User: The target is a tail completion and sheath stabilizer protein from an uncultured Caudovirales phage: MAARTLTLNQVVSQIKAIAEAHQQINTVYYGDFDEFLGESADNVYPAMYFDSTNANISTRTLTLNFSLFFFDRMLPEKINETEAVSDQLSIAQDIIAQLLFQEFEFEMSENVALTFITEDTPDNLIAVKADISLELPFTSDRCQVPTSYQYPS

The starting minibinder is: SILESLRRLLEALQNGEDIRPVAKELIERIREYISSIKDDAAKKLFNQFLNFIEELLEDVDEGKLNRKYRKYYIIVIKMMIAVLEKLERRRSQ

Structure prediction before any mutation:
């Protein structure tokens, strides 16, 4: 029985690879937001930061939830918020299209929540935040149960 | 308004209804609105909306609106609605 279920790390790697391939995204970072910001002098914008928020297991489905942040840095004087939002929205659409149309073992849910972060950010960042859900098949009969206990079921 | 037309388009897509009448009306509304826009960033944004709706209509006319494309268009229309709701909230403040 071949293992077809992706681990969280494999899904993260796939999202990261998609974002790194986008020519307008200069920095891709997964993980701790404070660590992303701590490297902010070295970050080149636009950037995509993302993190897993939670996971949900039902009888037949593993749902992995992510927050994707599409950041740009505003100039010291805010020149045009609409242009920055438009640019980051376009990048977000491109990434979402790749997640939907490339052949993955997960299926992206149409329930995407958008948040615009345009004020009171560290380092004068502007962001489009997309909360997405990736659904994977989940089955208990996988042959990859890491246990030394042999239960006679 | 453009926002109301977007909401009707979203509902039609989600319900599997014929989207052509709403999409054509929306295209006309956006084109008319663009002609009055002076800010280049706003014009760029609404041209992006226009191109997207024109692409949707073309895909419908060519019989290419399968399940993956419908999901994509639903997500992007939700993005457009979110942007317009933000812009309207800002103007009312």

Where do they meet?

Advisor: The binder's helices 3 and 4 lie against a helical stretch of the target, roughly E81 to F101, and the neighboring loop and strands from E107 to F116. All structures and effects described here are computational predictions judged at the interface, not measurements.

User: Taking the starting binder as the baseline, what does A41H/K71F/K86R/L87M do?

Advisor: This mutant is predicted to destabilize the complex. On helix 4, F71 gives up lysine's salt bridge to target E107 and hydrogen bond to the M108 backbone. R86 gains salt bridges to target E81 and E119 but leaves F116. Either loss could matter.

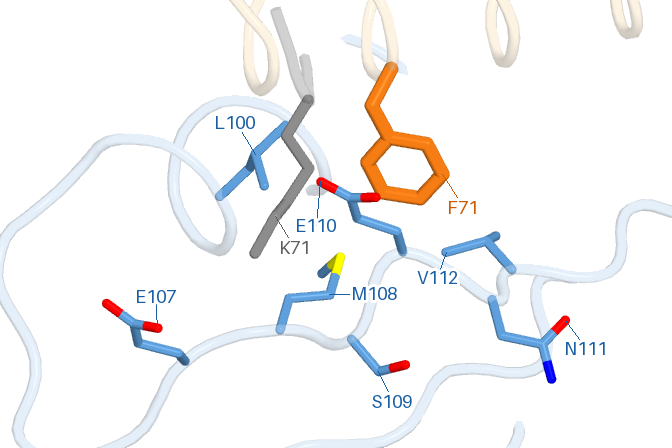
K71F near target L100, E107, M108 and E110, with the old side chain gray, the new one orange and target residues blue. In every panel, a dashed line is a polar contact in that particular model; the text counts only contacts that most of the models share.

User: What about M79I?

Advisor: It is expected to hurt. Midway along helix 4, methionine reaches target L89, Q93, I96 and L114. Isoleucine keeps only the leucines, probably because it is shorter and branched.

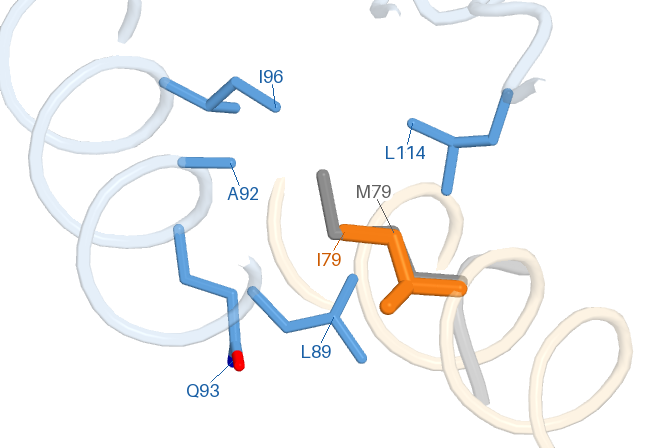
M79I amid target L89, Q93, I96 and L114.

User: And K86F?

Advisor: The mutation is predicted to boost binding and enters the baseline. Lysine packs only against target F116, while phenylalanine also covers E81, V85 and T118. Nearby, binder V83 gains contact with target V85 and L89. The ring likely buries more of this largely nonpolar patch.

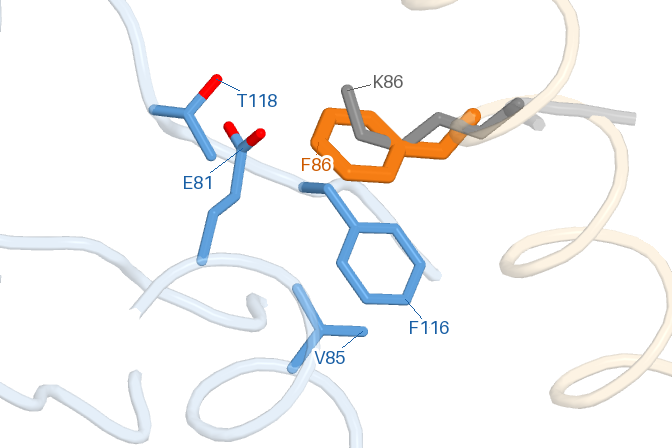
K86F beside target E81, V85, F116 and T118.

User: How does K44R/K68F/Y69F/F86V fare?

Advisor: It is predicted to diminish binding sharply. Binder residues 68 and 69 still touch target F101, and R44 shifts its salt bridge from target D87 to E83. V86 retains only F116, so lost coverage is a plausible cause, though it is not isolated.

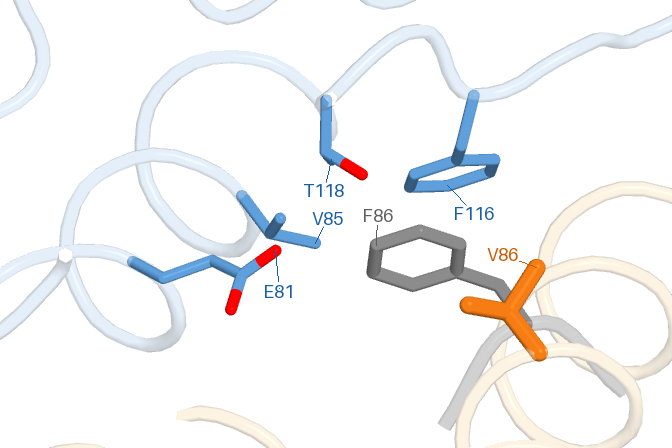
F86V with target E81, V85, F116 and T118.

User: What happens with A41N/K44R/Y69E/Y72I?

Advisor: Severe destabilization is predicted, and the binder cannot be placed reliably. In the baseline, binder Y69 rests on target F101, and Y72 on A97, L100 and F101. Removing both rings may undermine that end of the interface, but the helix 3 mutations could contribute.

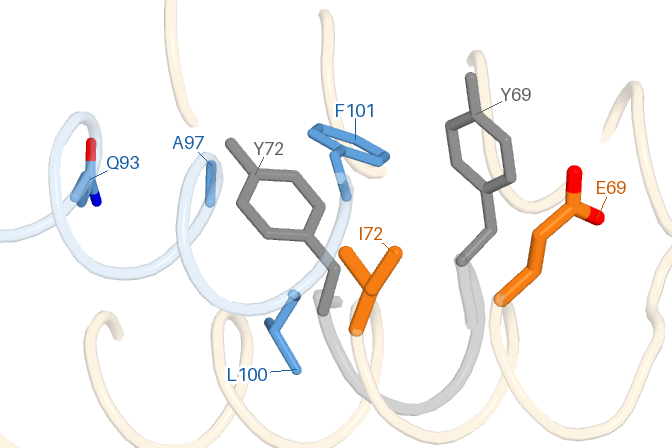
Y72I and Y69E near target A97, L100 and F101.

User: What does K68R do alone?

Advisor: Binding is predicted to stay about the same, so the baseline stands. Both side chains are long and positive, and both lean on target F101.

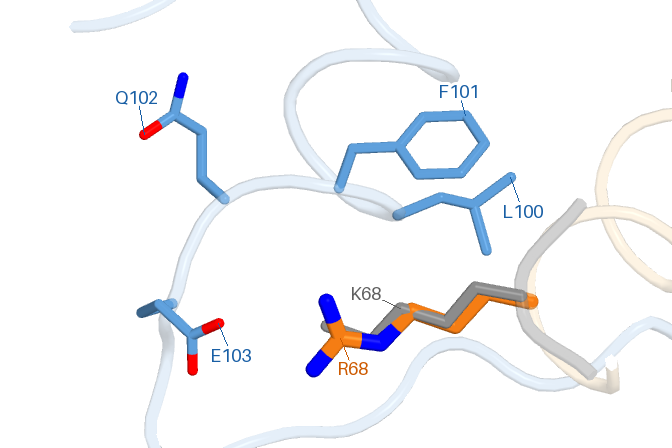
K68R beside target L100, F101 and Q102.

User: And Q14R/K71R/Y72Q/F86M?

Advisor: This combination is expected to hurt badly, with no trustworthy bound arrangement. It removes the binder's rings at 72 and 86 and alters the lysine that pairs with target E107, so the cause cannot be narrowed down.

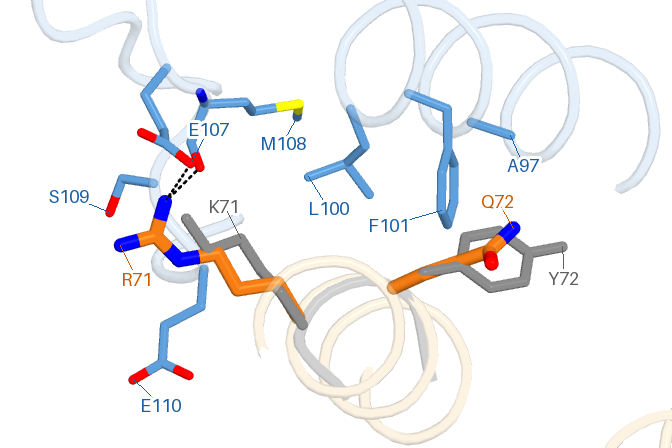
K71R and Y72Q near target L100, F101 and E107.

User: How about M79W?

Advisor: Tryptophan is predicted to diminish binding. It keeps methionine's partners and adds target Q93 and V112, but binder V83 loses target V85 and L89. Its bulk may disturb the neighboring packing, suggesting that fit matters more than reach.

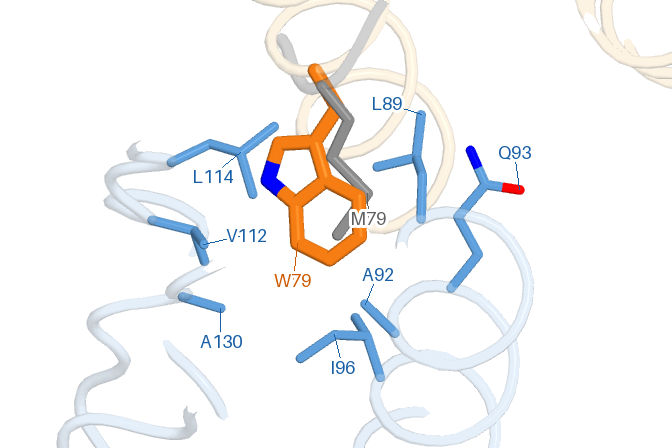
M79W among target L89, Q93, I96, V112 and L114.

User: What is the outlook for L3K/Y72F?

Advisor: The pair is predicted to stabilize the complex, and both carry forward. Binder residue 3, in helix 1, makes no lasting target contact either way. F72 keeps tyrosine's packing on target A97, L100 and F101, and binder K68 gains a hydrogen bond to the L100 backbone. Dropping the hydroxyl may suit this nonpolar surface, although neither mutation appears alone.

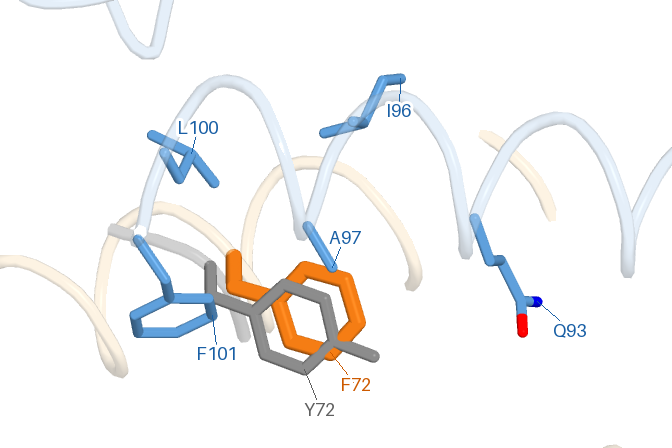
Y72F against target A97, L100 and F101.

User: What about F72I/V83M/F86I/R90H?

Advisor: A steep drop in binding is predicted, and the docking becomes uncertain. Isoleucine is nonpolar but may be too small to replace the rings on target F101 and F116. Binder V83's packing and R90's salt bridges are also at stake.

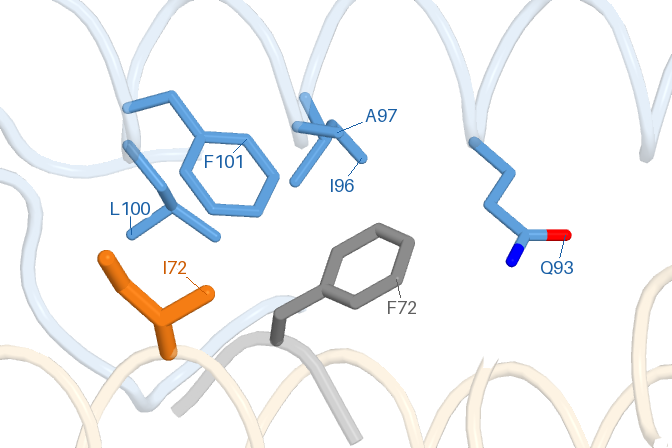
F72I near target A97, L100 and F101.

User: And V76Q?

Advisor: Expect it to hurt. Like valine, glutamine packs on target Q93, and it adds a hydrogen bond there, while binder K68 loses its bond to the target L100 backbone. The new bond may not repay the cost of shedding water.

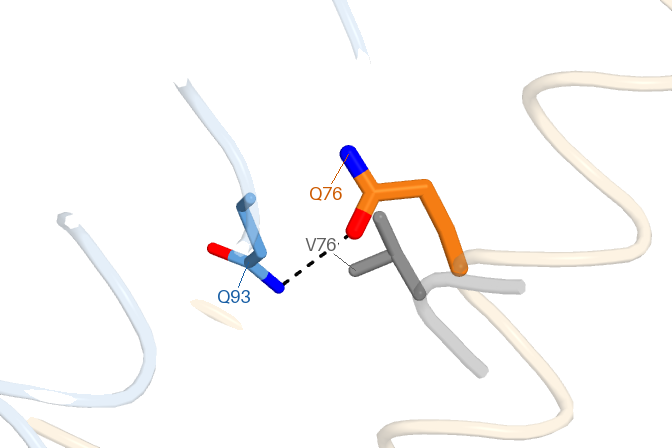
V76Q beside target Q93.

User: What does A12R/A42V/Y69R/K78M do?

Advisor: It is expected to help and becomes the baseline. Binder R12 has no persistent target contact, V42 only grazes target T82, and R69 replaces tyrosine against F101. M78 loses lysine's hydrogen bond to the target E110 backbone, merely brushing E110 and V112. These contacts do not explain the gain.

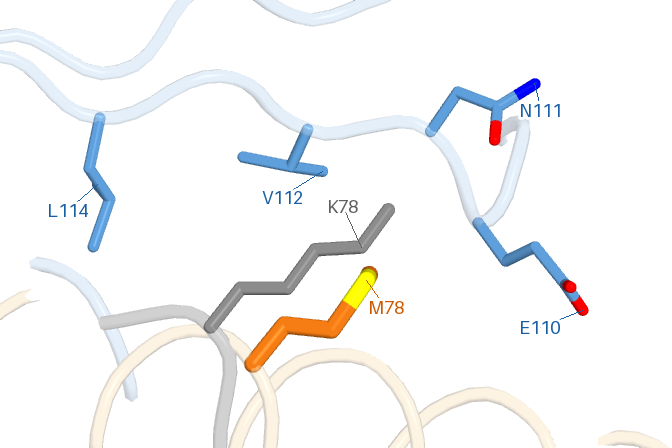
K78M near target E110, V112 and L114.

User: How does Q14M/K68R/K71R/M79N compare?

Advisor: It is predicted to destabilize the complex greatly, leaving the binder's position unresolved. K68R alone is neutral on an earlier baseline. Likelier suspects are the short, polar N79, replacing a methionine packed on target L89 and L114, and the change to binder K71.

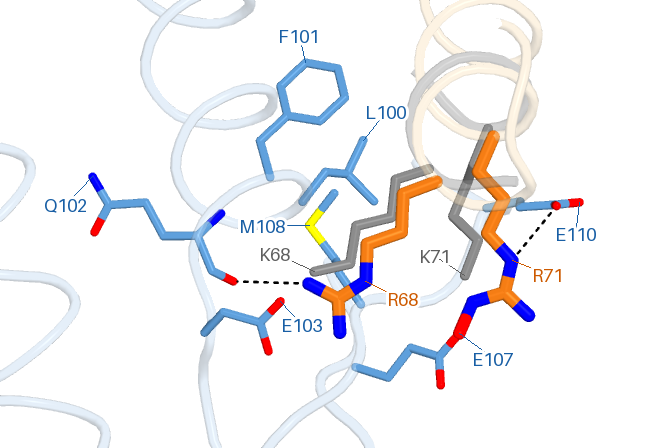
K71R and K68R near target L100, F101 and E107.

User: What about R90T?

Advisor: Little change in binding is predicted, and the baseline stays. Near the end of helix 4, threonine gives up arginine's salt bridges to target E81 and E119. They apparently add little, perhaps because water competes for them.

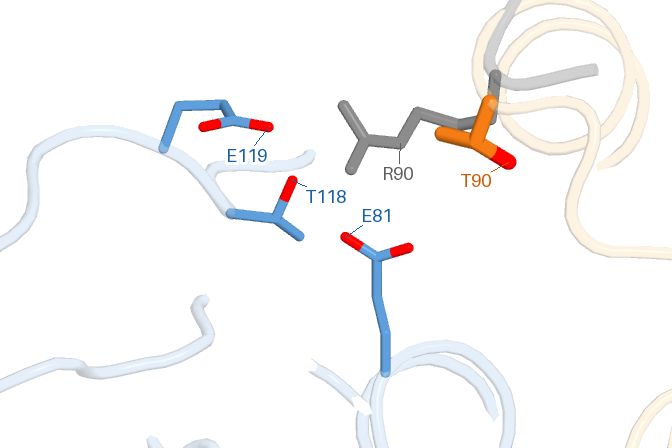
R90T near target E81, T118 and E119.

User: And I75H?

Advisor: This single mutation is predicted to diminish binding drastically, with no dependable model of the complex. Isoleucine nestles against target I96, E110 and V112, a mostly nonpolar spot that probably cannot accommodate a polar ring.

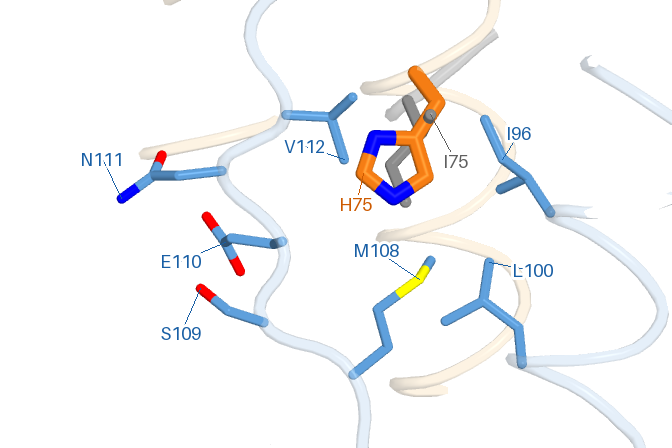
I75H among target I96, E110 and V112.

User: What happens with D39L/R69N/F86R/R90T?

Advisor: The mutant is expected to hurt a great deal. In a binder loop, L39 loses aspartate's hydrogen bond to target N80, while N69 still touches F101. R86 forms a salt bridge to target E81 and a hydrogen bond to T118 but leaves V85. Since R90T alone is neutral, the other mutations are the likelier causes.

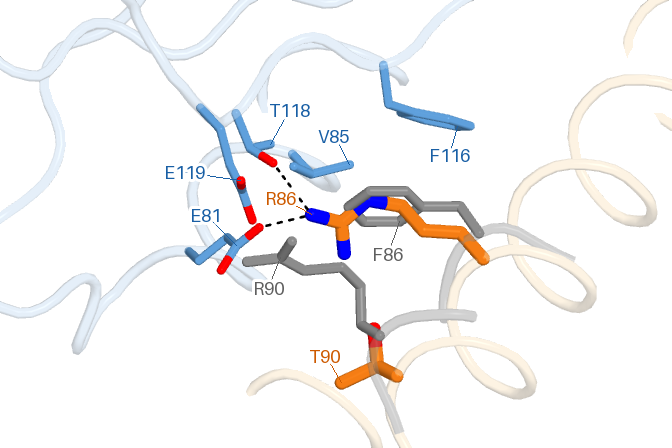
F86R and R90T near target E81, V85, F116 and E119.

User: And L26A/R90L?

Advisor: Predicted binding is essentially unchanged, so neither is kept. Binder residue 26, in helix 2, has no regular target contact. L90 only skims target E81 and T82, again suggesting that arginine's salt bridges are dispensable.

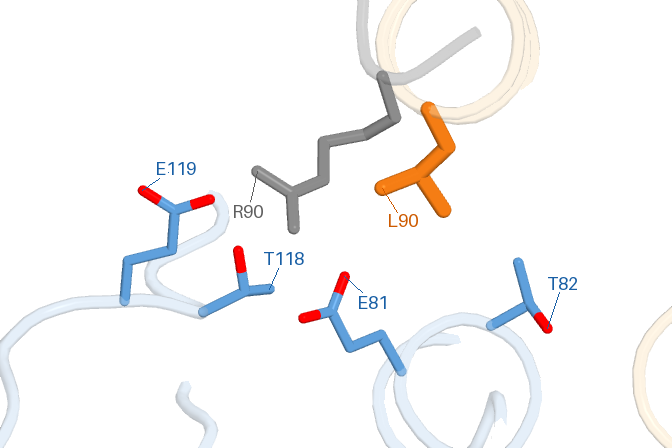
R90L near target E81, T82 and E119.

User: Which design is best overall?

Advisor: The baseline carrying L3K/A12R/A42V/Y69R/Y72F/K78M/K86F, which is predicted to bind far better than the start: SIKESLRRLLERLQNGEDIRPVAKELIERIREYISSIKDDAVKKLFNQFLNFIEELLEDVDEGKLNRKRRKFYIIVIMMMIAVLEFLERRRSQ

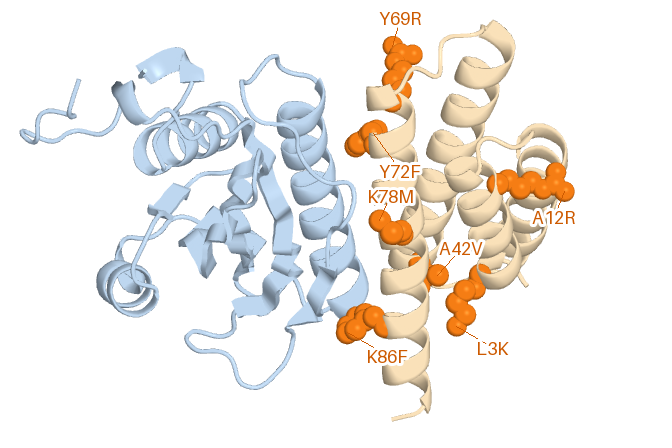
The final complex, with the target pale blue, the binder pale orange and side chains that differ from the start as orange spheres.

User: What does this target want from a binder?

Advisor: The predictions favor a well-fitted nonpolar face on helix 4. The clearest preferences are isoleucine at 75 against target I96 and V112, flexible methionine at 79 between L89 and L114, and phenylalanine at 86 over V85 and F116. Small nonpolar valine suits 76. Evidence from combined mutations also favors an aromatic ring at 72, against target L100 and F101, and lysine at 71, beside E107. Position 90 tolerates threonine or leucine, and 68 accepts arginine.

The predictions argue against polar replacements at 75 and 76, branched or bulky ones at 79, and giving up the rings at 72 and 86. An added hydrogen bond or salt bridge is no sure gain here.